# Design review of a minibinder against a bacterial nucleotidyl transferase domain

The binder covers a surface of helices, a short stretch of strand and nearby loops, where aromatic and aliphatic side chains lie among charged ones. This surface belongs to a bacterial polymerase nucleotidyl transferase domain-containing protein, and the 85-residue binder meets it with helices 1 and 3.

Target sequence: MATINAVVSKCKTILECHYGSQFKGLVLYGSVARNQANSTSDIDLLVLLDTPFDYFRELRRIIDILYPLQLETDRLISAKPVSLDEFEQGRFQLYRNAKREGVLV

Starting design: NNLSPAERAEREFQAQARAHAEEVEREVVELLRRLEEAGLSEEYREARREFRRIVREPDPINMLYYLLFLLTAIEGILKILEQNQ

Every structure and binding effect described here is a computational prediction, not a measurement. Each candidate is made from, and compared with, the best design so far, called the parent. Swaps are always in the binder.

Candidate 1. Alanine 9 to glutamate changes a helix 1 residue that only grazes target Arg91. Per the model, the swap probably boosts affinity, and it enters the parent. Glu9 lies against Arg91 and forms a salt bridge, so its added reach and complementary charge likely explain the gain.

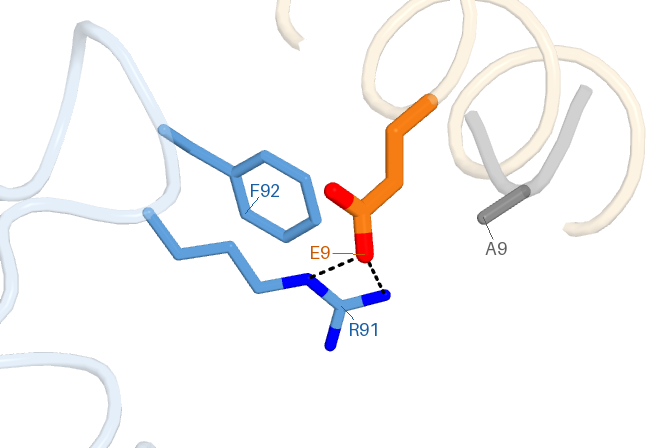
Alanine 9 to glutamate, with the old side chain gray, the new one orange, and target Arg91 and Phe92 blue. These views use one predicted model apiece and draw its polar contacts as dashes; only those that persist from model to model count as bonds in the text.

Candidate 2. Glutamate 27 to aspartate shortens a helix 1 side chain that forms a salt bridge with target Arg60. The prediction is a probable wash, and the parent stays. Asp27 makes no lasting target contact, which suggests that this bridge contributes little.

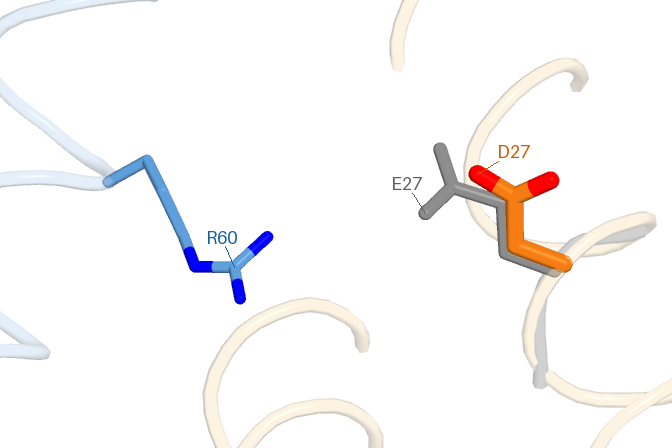
Glutamate 27 to aspartate, with target Arg60.

Candidate 3. Phenylalanine 69 to valine removes a helix 3 ring resting on target Tyr67, Gln70 and Leu76. The swap pushes predicted binding upward and is carried forward. Val69 touches target Ile63 and Leu76, where a compact aliphatic group may fit more comfortably.

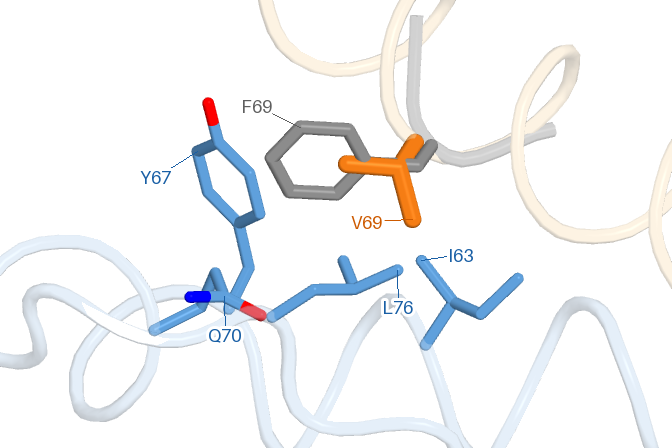
Phenylalanine 69 to valine, with target Ile63, Tyr67, Gln70 and Leu76.

Candidate 4. Phenylalanine 13 to arginine replaces the helix 1 ring that meets target Tyr55, Phe56 and Phe92. Modelled affinity falls sharply, and the swap is dropped. The model cannot place this candidate reliably, so its contacts are unknown. A flexible, charged chain is plausibly a poor substitute among aromatic rings.

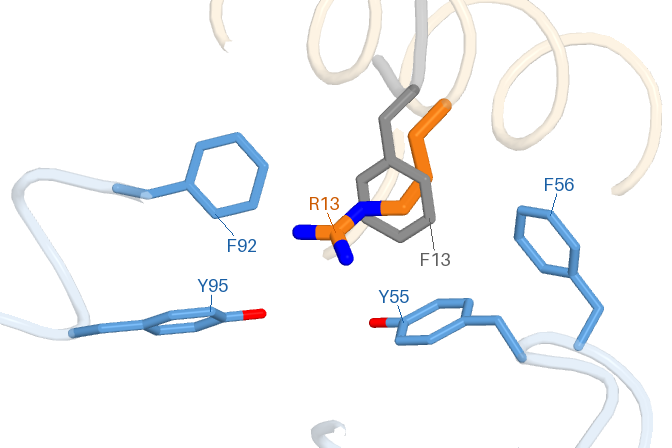
Phenylalanine 13 to arginine, with target Tyr55, Phe56, Phe92 and Tyr95.

Candidate 5. Threonine 72 to valine exchanges a hydroxyl for a methyl where helix 3 touches target Tyr67. The computed result is a probable wash, so Thr72 stays. Val72 keeps that contact and adds target Arg60, suggesting that either small, branched residue serves.

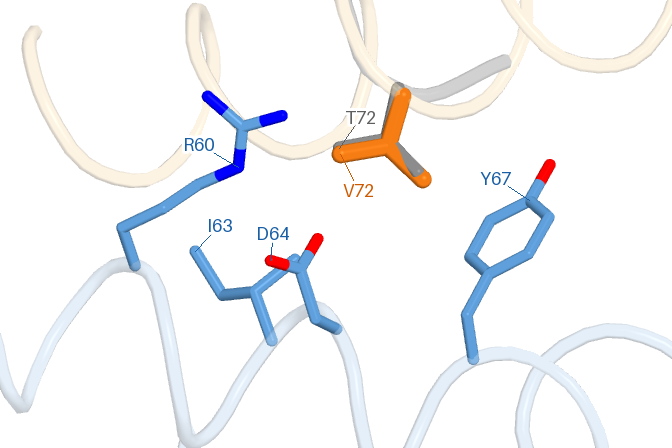
Threonine 72 to valine, with target Arg60, Ile63, Asp64 and Tyr67.

Candidate 6. Tyrosine 66 to asparagine alters a helix 3 residue that hydrogen-bonds to target Asp42 and leans on Leu76. Predicted binding moves downward, and the parent stands. Asn66 loses the bond and scarcely reaches Leu76, while binder Phe13 parts from target Phe92. The missing bond may account for some of the cost.

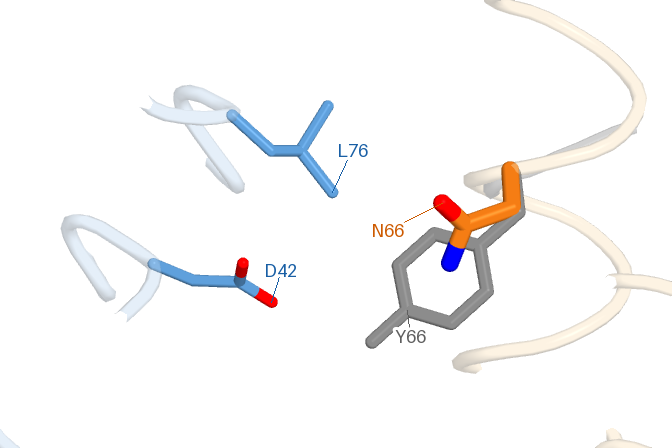
Tyrosine 66 to asparagine, with target Asp42 and Leu76.

Candidate 7. Tyrosine 66 to histidine puts a smaller ring in place of the one contacting target Asp42 and Leu76. Per the model, this probably lowers affinity, and it is set aside. His66 keeps Leu76 but not the hydrogen bond, again pointing to Asp42, although the bridge from binder Glu75 to target Arg60 also disappears.

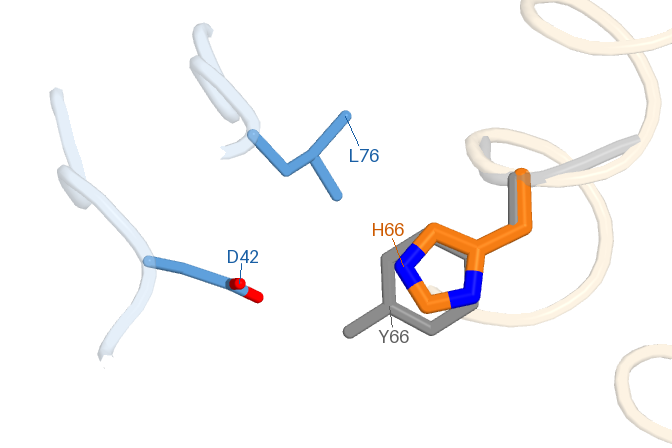
Tyrosine 66 to histidine, with target Asp42 and Leu76.

Candidate 8. Histidine 20 to tyrosine enlarges a helix 1 ring lying against target Phe56. The prediction is a probable impairment, so His20 remains. Tyr20 still touches Phe56, but binder Phe13 loses target Phe92, perhaps because the larger ring shifts how the helix sits.

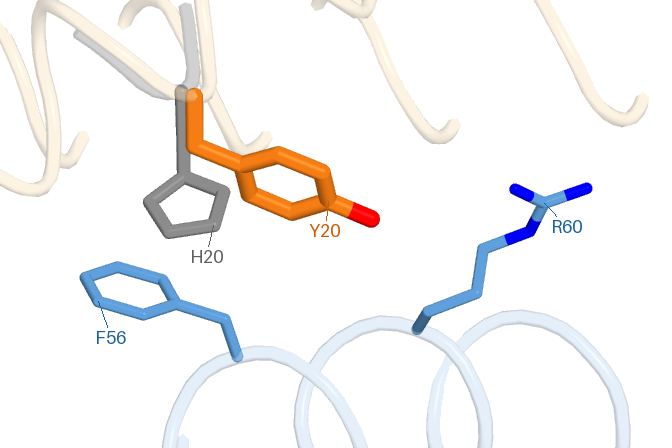
Histidine 20 to tyrosine, with target Phe56 and Arg60.

Candidate 9. Histidine 20 to valine comes with two helix 3 swaps, leucine 64 to phenylalanine and leucine 68 to glutamate. His20 touches target Phe56, Leu64 touches target Phe56 and Leu59, and Leu68 touches target Leu59, Arg60 and Ile63. Together the swaps push computed binding far downward, and none is kept. Val20 and Phe64 retain their partners, while Glu68 loses Leu59 and gains a salt bridge to Arg60. Burying a charge among nonpolar residues may be costly, but no swap is isolated.

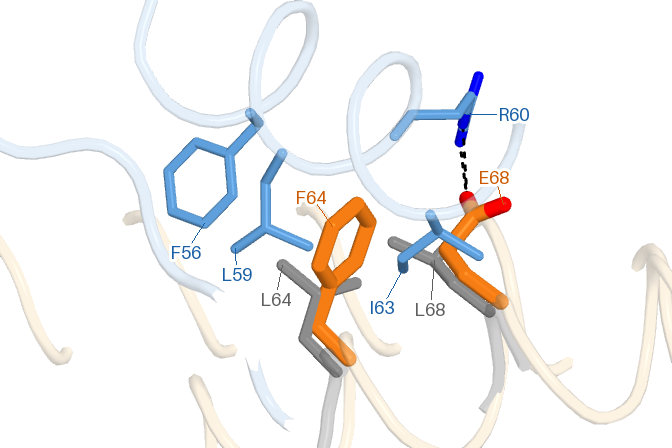
Leucine 68 to glutamate and leucine 64 to phenylalanine, with target Phe56, Leu59, Arg60 and Ile63.

Candidate 10. Phenylalanine 13 to tyrosine adds a hydroxyl to the ring among target Tyr55, Phe56 and Phe92. The model expects much lower affinity, and Phe13 stays. Tyr13 touches and hydrogen-bonds to Tyr55 but leaves the other two rings, and binder Glu75 loses its bridge to target Arg60. Accommodating the hydroxyl seems to disrupt the aromatic packing.

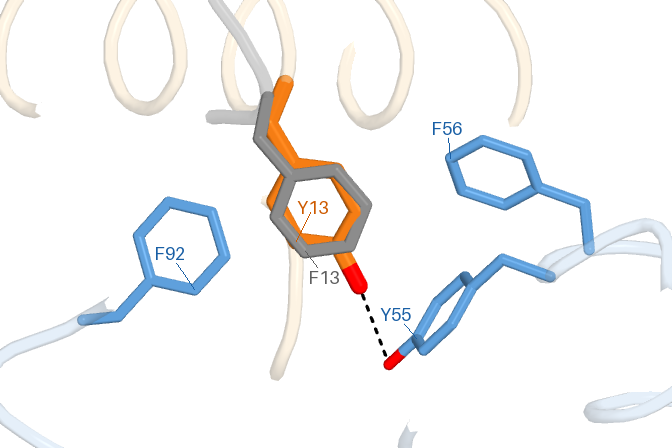
Phenylalanine 13 to tyrosine, with target Tyr55, Phe56 and Phe92.

Candidate 11. Glutamate 10 to methionine removes a charge where helix 1 rests on target Phe92. A probable impairment is predicted, and the parent is unchanged. Met10 keeps that contact and binder Tyr65 gains target Lys80, but binder Phe13 and Glu75 lose target Phe92 and Arg60, respectively. The cost may come from this wider rearrangement.

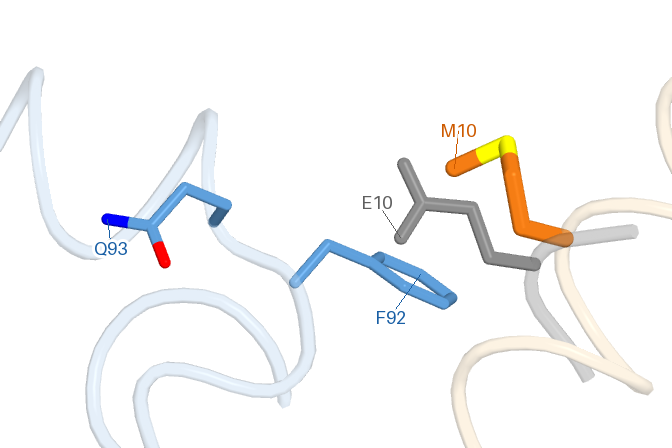
Glutamate 10 to methionine, with target Phe92 and Gln93.

Candidate 12. Serine 41 to threonine, isoleucine 61 to leucine and tyrosine 66 to lysine arrive together. Ser41, in helix 2, has no persistent target contact, while in helix 3 Ile61 touches target Lys80 and Tyr66 meets target Asp42 and Leu76. The set pushes predicted binding upward, and all three join the parent. Thr41 stays off the interface, Leu61 adds target Tyr55, and Lys66 keeps only Leu76. The new packing may outweigh the lost Asp42 bond, though credit cannot go to any one swap.

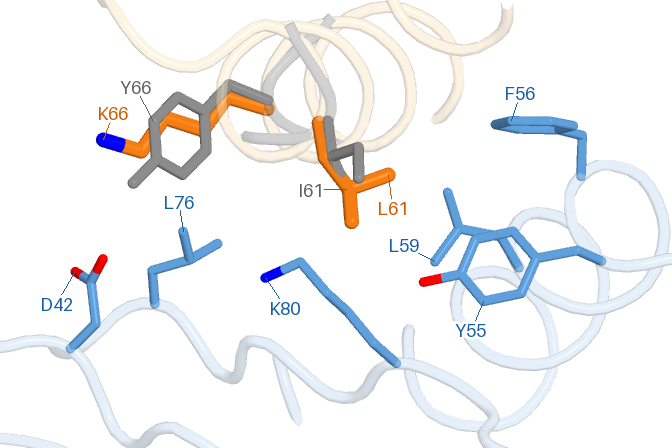
Isoleucine 61 to leucine and tyrosine 66 to lysine, with target residues including Asp42, Tyr55, Leu76 and Lys80.

Candidate 13. Leucine 61 to phenylalanine enlarges the residue now touching target Tyr55 and Lys80. Per the model, this probably does not alter affinity, and Leu61 stays. Phe61 retains only Tyr55, so packing against Lys80 may be dispensable here.

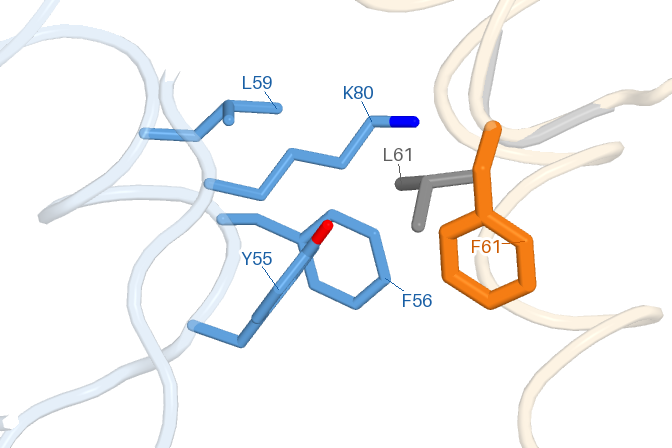
Leucine 61 to phenylalanine, with target Tyr55, Phe56, Leu59 and Lys80.

Candidate 14. Glutamate 9 to arginine, phenylalanine 13 to lysine and tyrosine 65 to leucine span both contact helices. Glu9 pairs with target Arg91, and Phe13 meets the three target rings. Tyr65 lies against target Leu59, Ile63 and Leu76 through Ala79, hydrogen-bonding to the backbone of Ile77 and Ala79. The computed outcome is a probable impairment, and the set is dropped. Arg9 pairs with target Glu86 instead, Lys13 loses target Phe92, and binder Leu61 trades target Lys80 for Phe56. Leu65 touches target Leu59, Leu76, Ser78 and Lys80 but has no hydroxyl for the backbone bonds, one plausible cost among several.

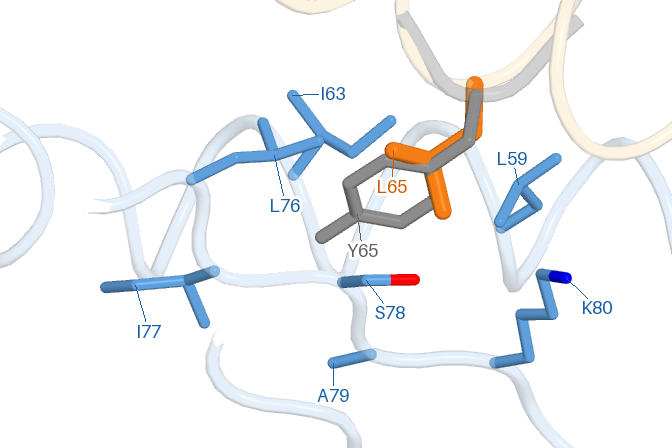
Tyrosine 65 to leucine, with target Leu59, Ile63 and Leu76 through Lys80.

Candidate 15. Leucine 68 to isoleucine moves the branch point of a side chain touching target Leu59, Arg60 and Ile63. Predicted binding basically goes nowhere, and Leu68 remains. Ile68 gives up Leu59 but holds the other two, apparently enough for a nonpolar residue of this size.

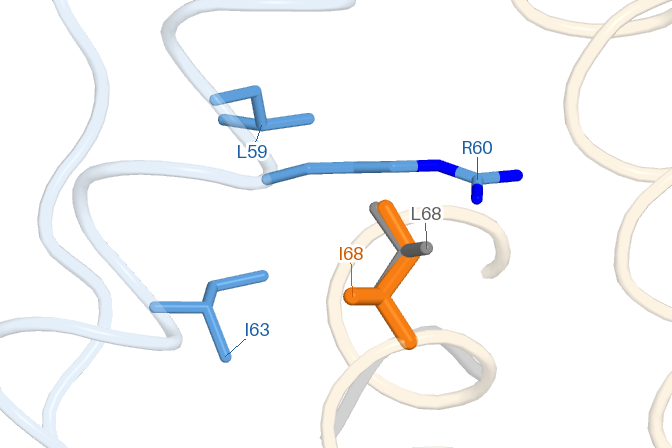
Leucine 68 to isoleucine, with target Leu59, Arg60 and Ile63.

Candidate 16. Lysine 66 to valine shortens and neutralizes the side chain resting on target Leu76. Modelled affinity is probably unchanged, so Lys66 stays. Val66 only brushes Leu76, suggesting that this contact matters little.

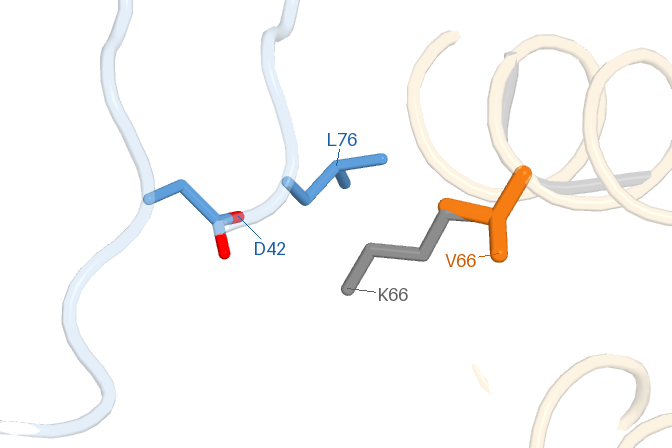
Lysine 66 to valine, with target Asp42 and Leu76.

Candidate 17. Glutamate 9 to arginine and phenylalanine 13 to tyrosine accompany glutamate 75 to asparagine in helix 3. The glutamates bridge to target Arg91 and Arg60, respectively, and Phe13 meets target Tyr55, Phe56 and Phe92. The prediction is a large impairment, and the parent stands. Arg9 brings like charge near Arg91, Tyr13 keeps only Phe92, and Asn75 has no stable partner. Binder Tyr65 and Ala73 gain target Lys80 and Tyr67, respectively. Tyr13 is very costly alone and could explain much of the drop, with repulsion perhaps adding to it.

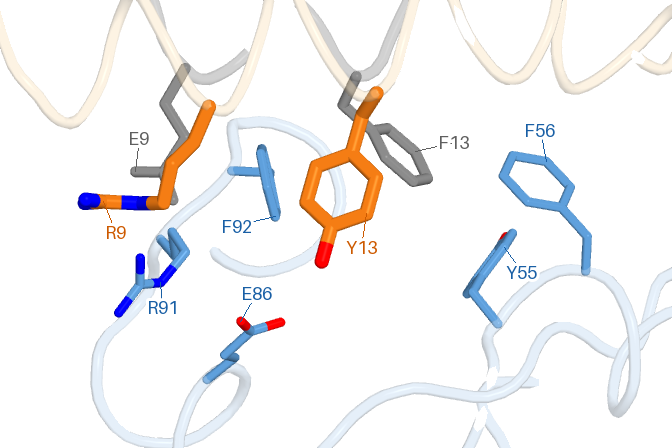
Phenylalanine 13 to tyrosine and glutamate 9 to arginine, with target Tyr55, Phe56, Glu86, Arg91 and Phe92.

The best design overall is candidate 12, which differs from the start by carrying Glu9, Thr41, Leu61, Lys66 and Val69. It is predicted to be far better than the starting design, and its interface is modelled with confidence.

Final design: NNLSPAEREEREFQAQARAHAEEVEREVVELLRRLEEAGLTEEYREARREFRRIVREPDPLNMLYKLLVLLTAIEGILKILEQNQ

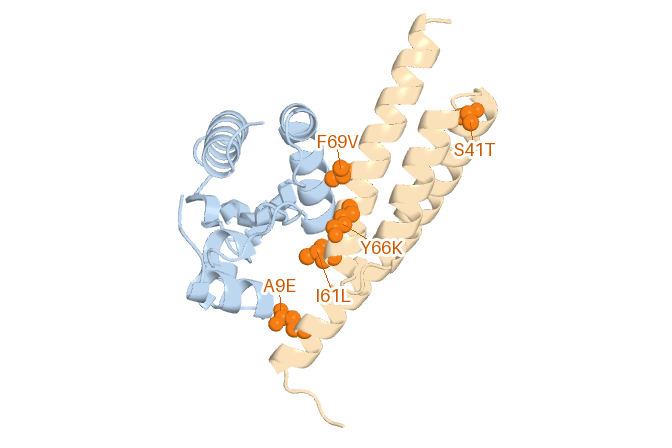
The final complex, with the target pale blue, the binder pale orange, and side chains that differ from the start as orange spheres.

On binder helix 1, the predictions favor phenylalanine at 13, set among target Tyr55, Phe56 and Phe92, and histidine over tyrosine at 20. They also favor glutamates at 9 and 10, which pair with target Arg91 and Arg96 in the final model.

On helix 3, they favor compact nonpolar side chains over target Leu59, Ile63 and Leu76, with leucine or isoleucine at 68 and valine at 69. Leucine or phenylalanine at 61 reaches target Tyr55. Binder Leu64 and the backbone-bonding Tyr65 look worth keeping, though both are changed only in combinations. Positions 27 and 72 tolerate conservative swaps, and lysine and valine serve about equally at 66.

The predictions argue against a charge or hydroxyl at 13, methionine at 10, asparagine or histidine in place of tyrosine at 66 and, less certainly, arginine at 9 or glutamate at 68. They favor a new polar contact when it comes without sacrificing the nonpolar packing.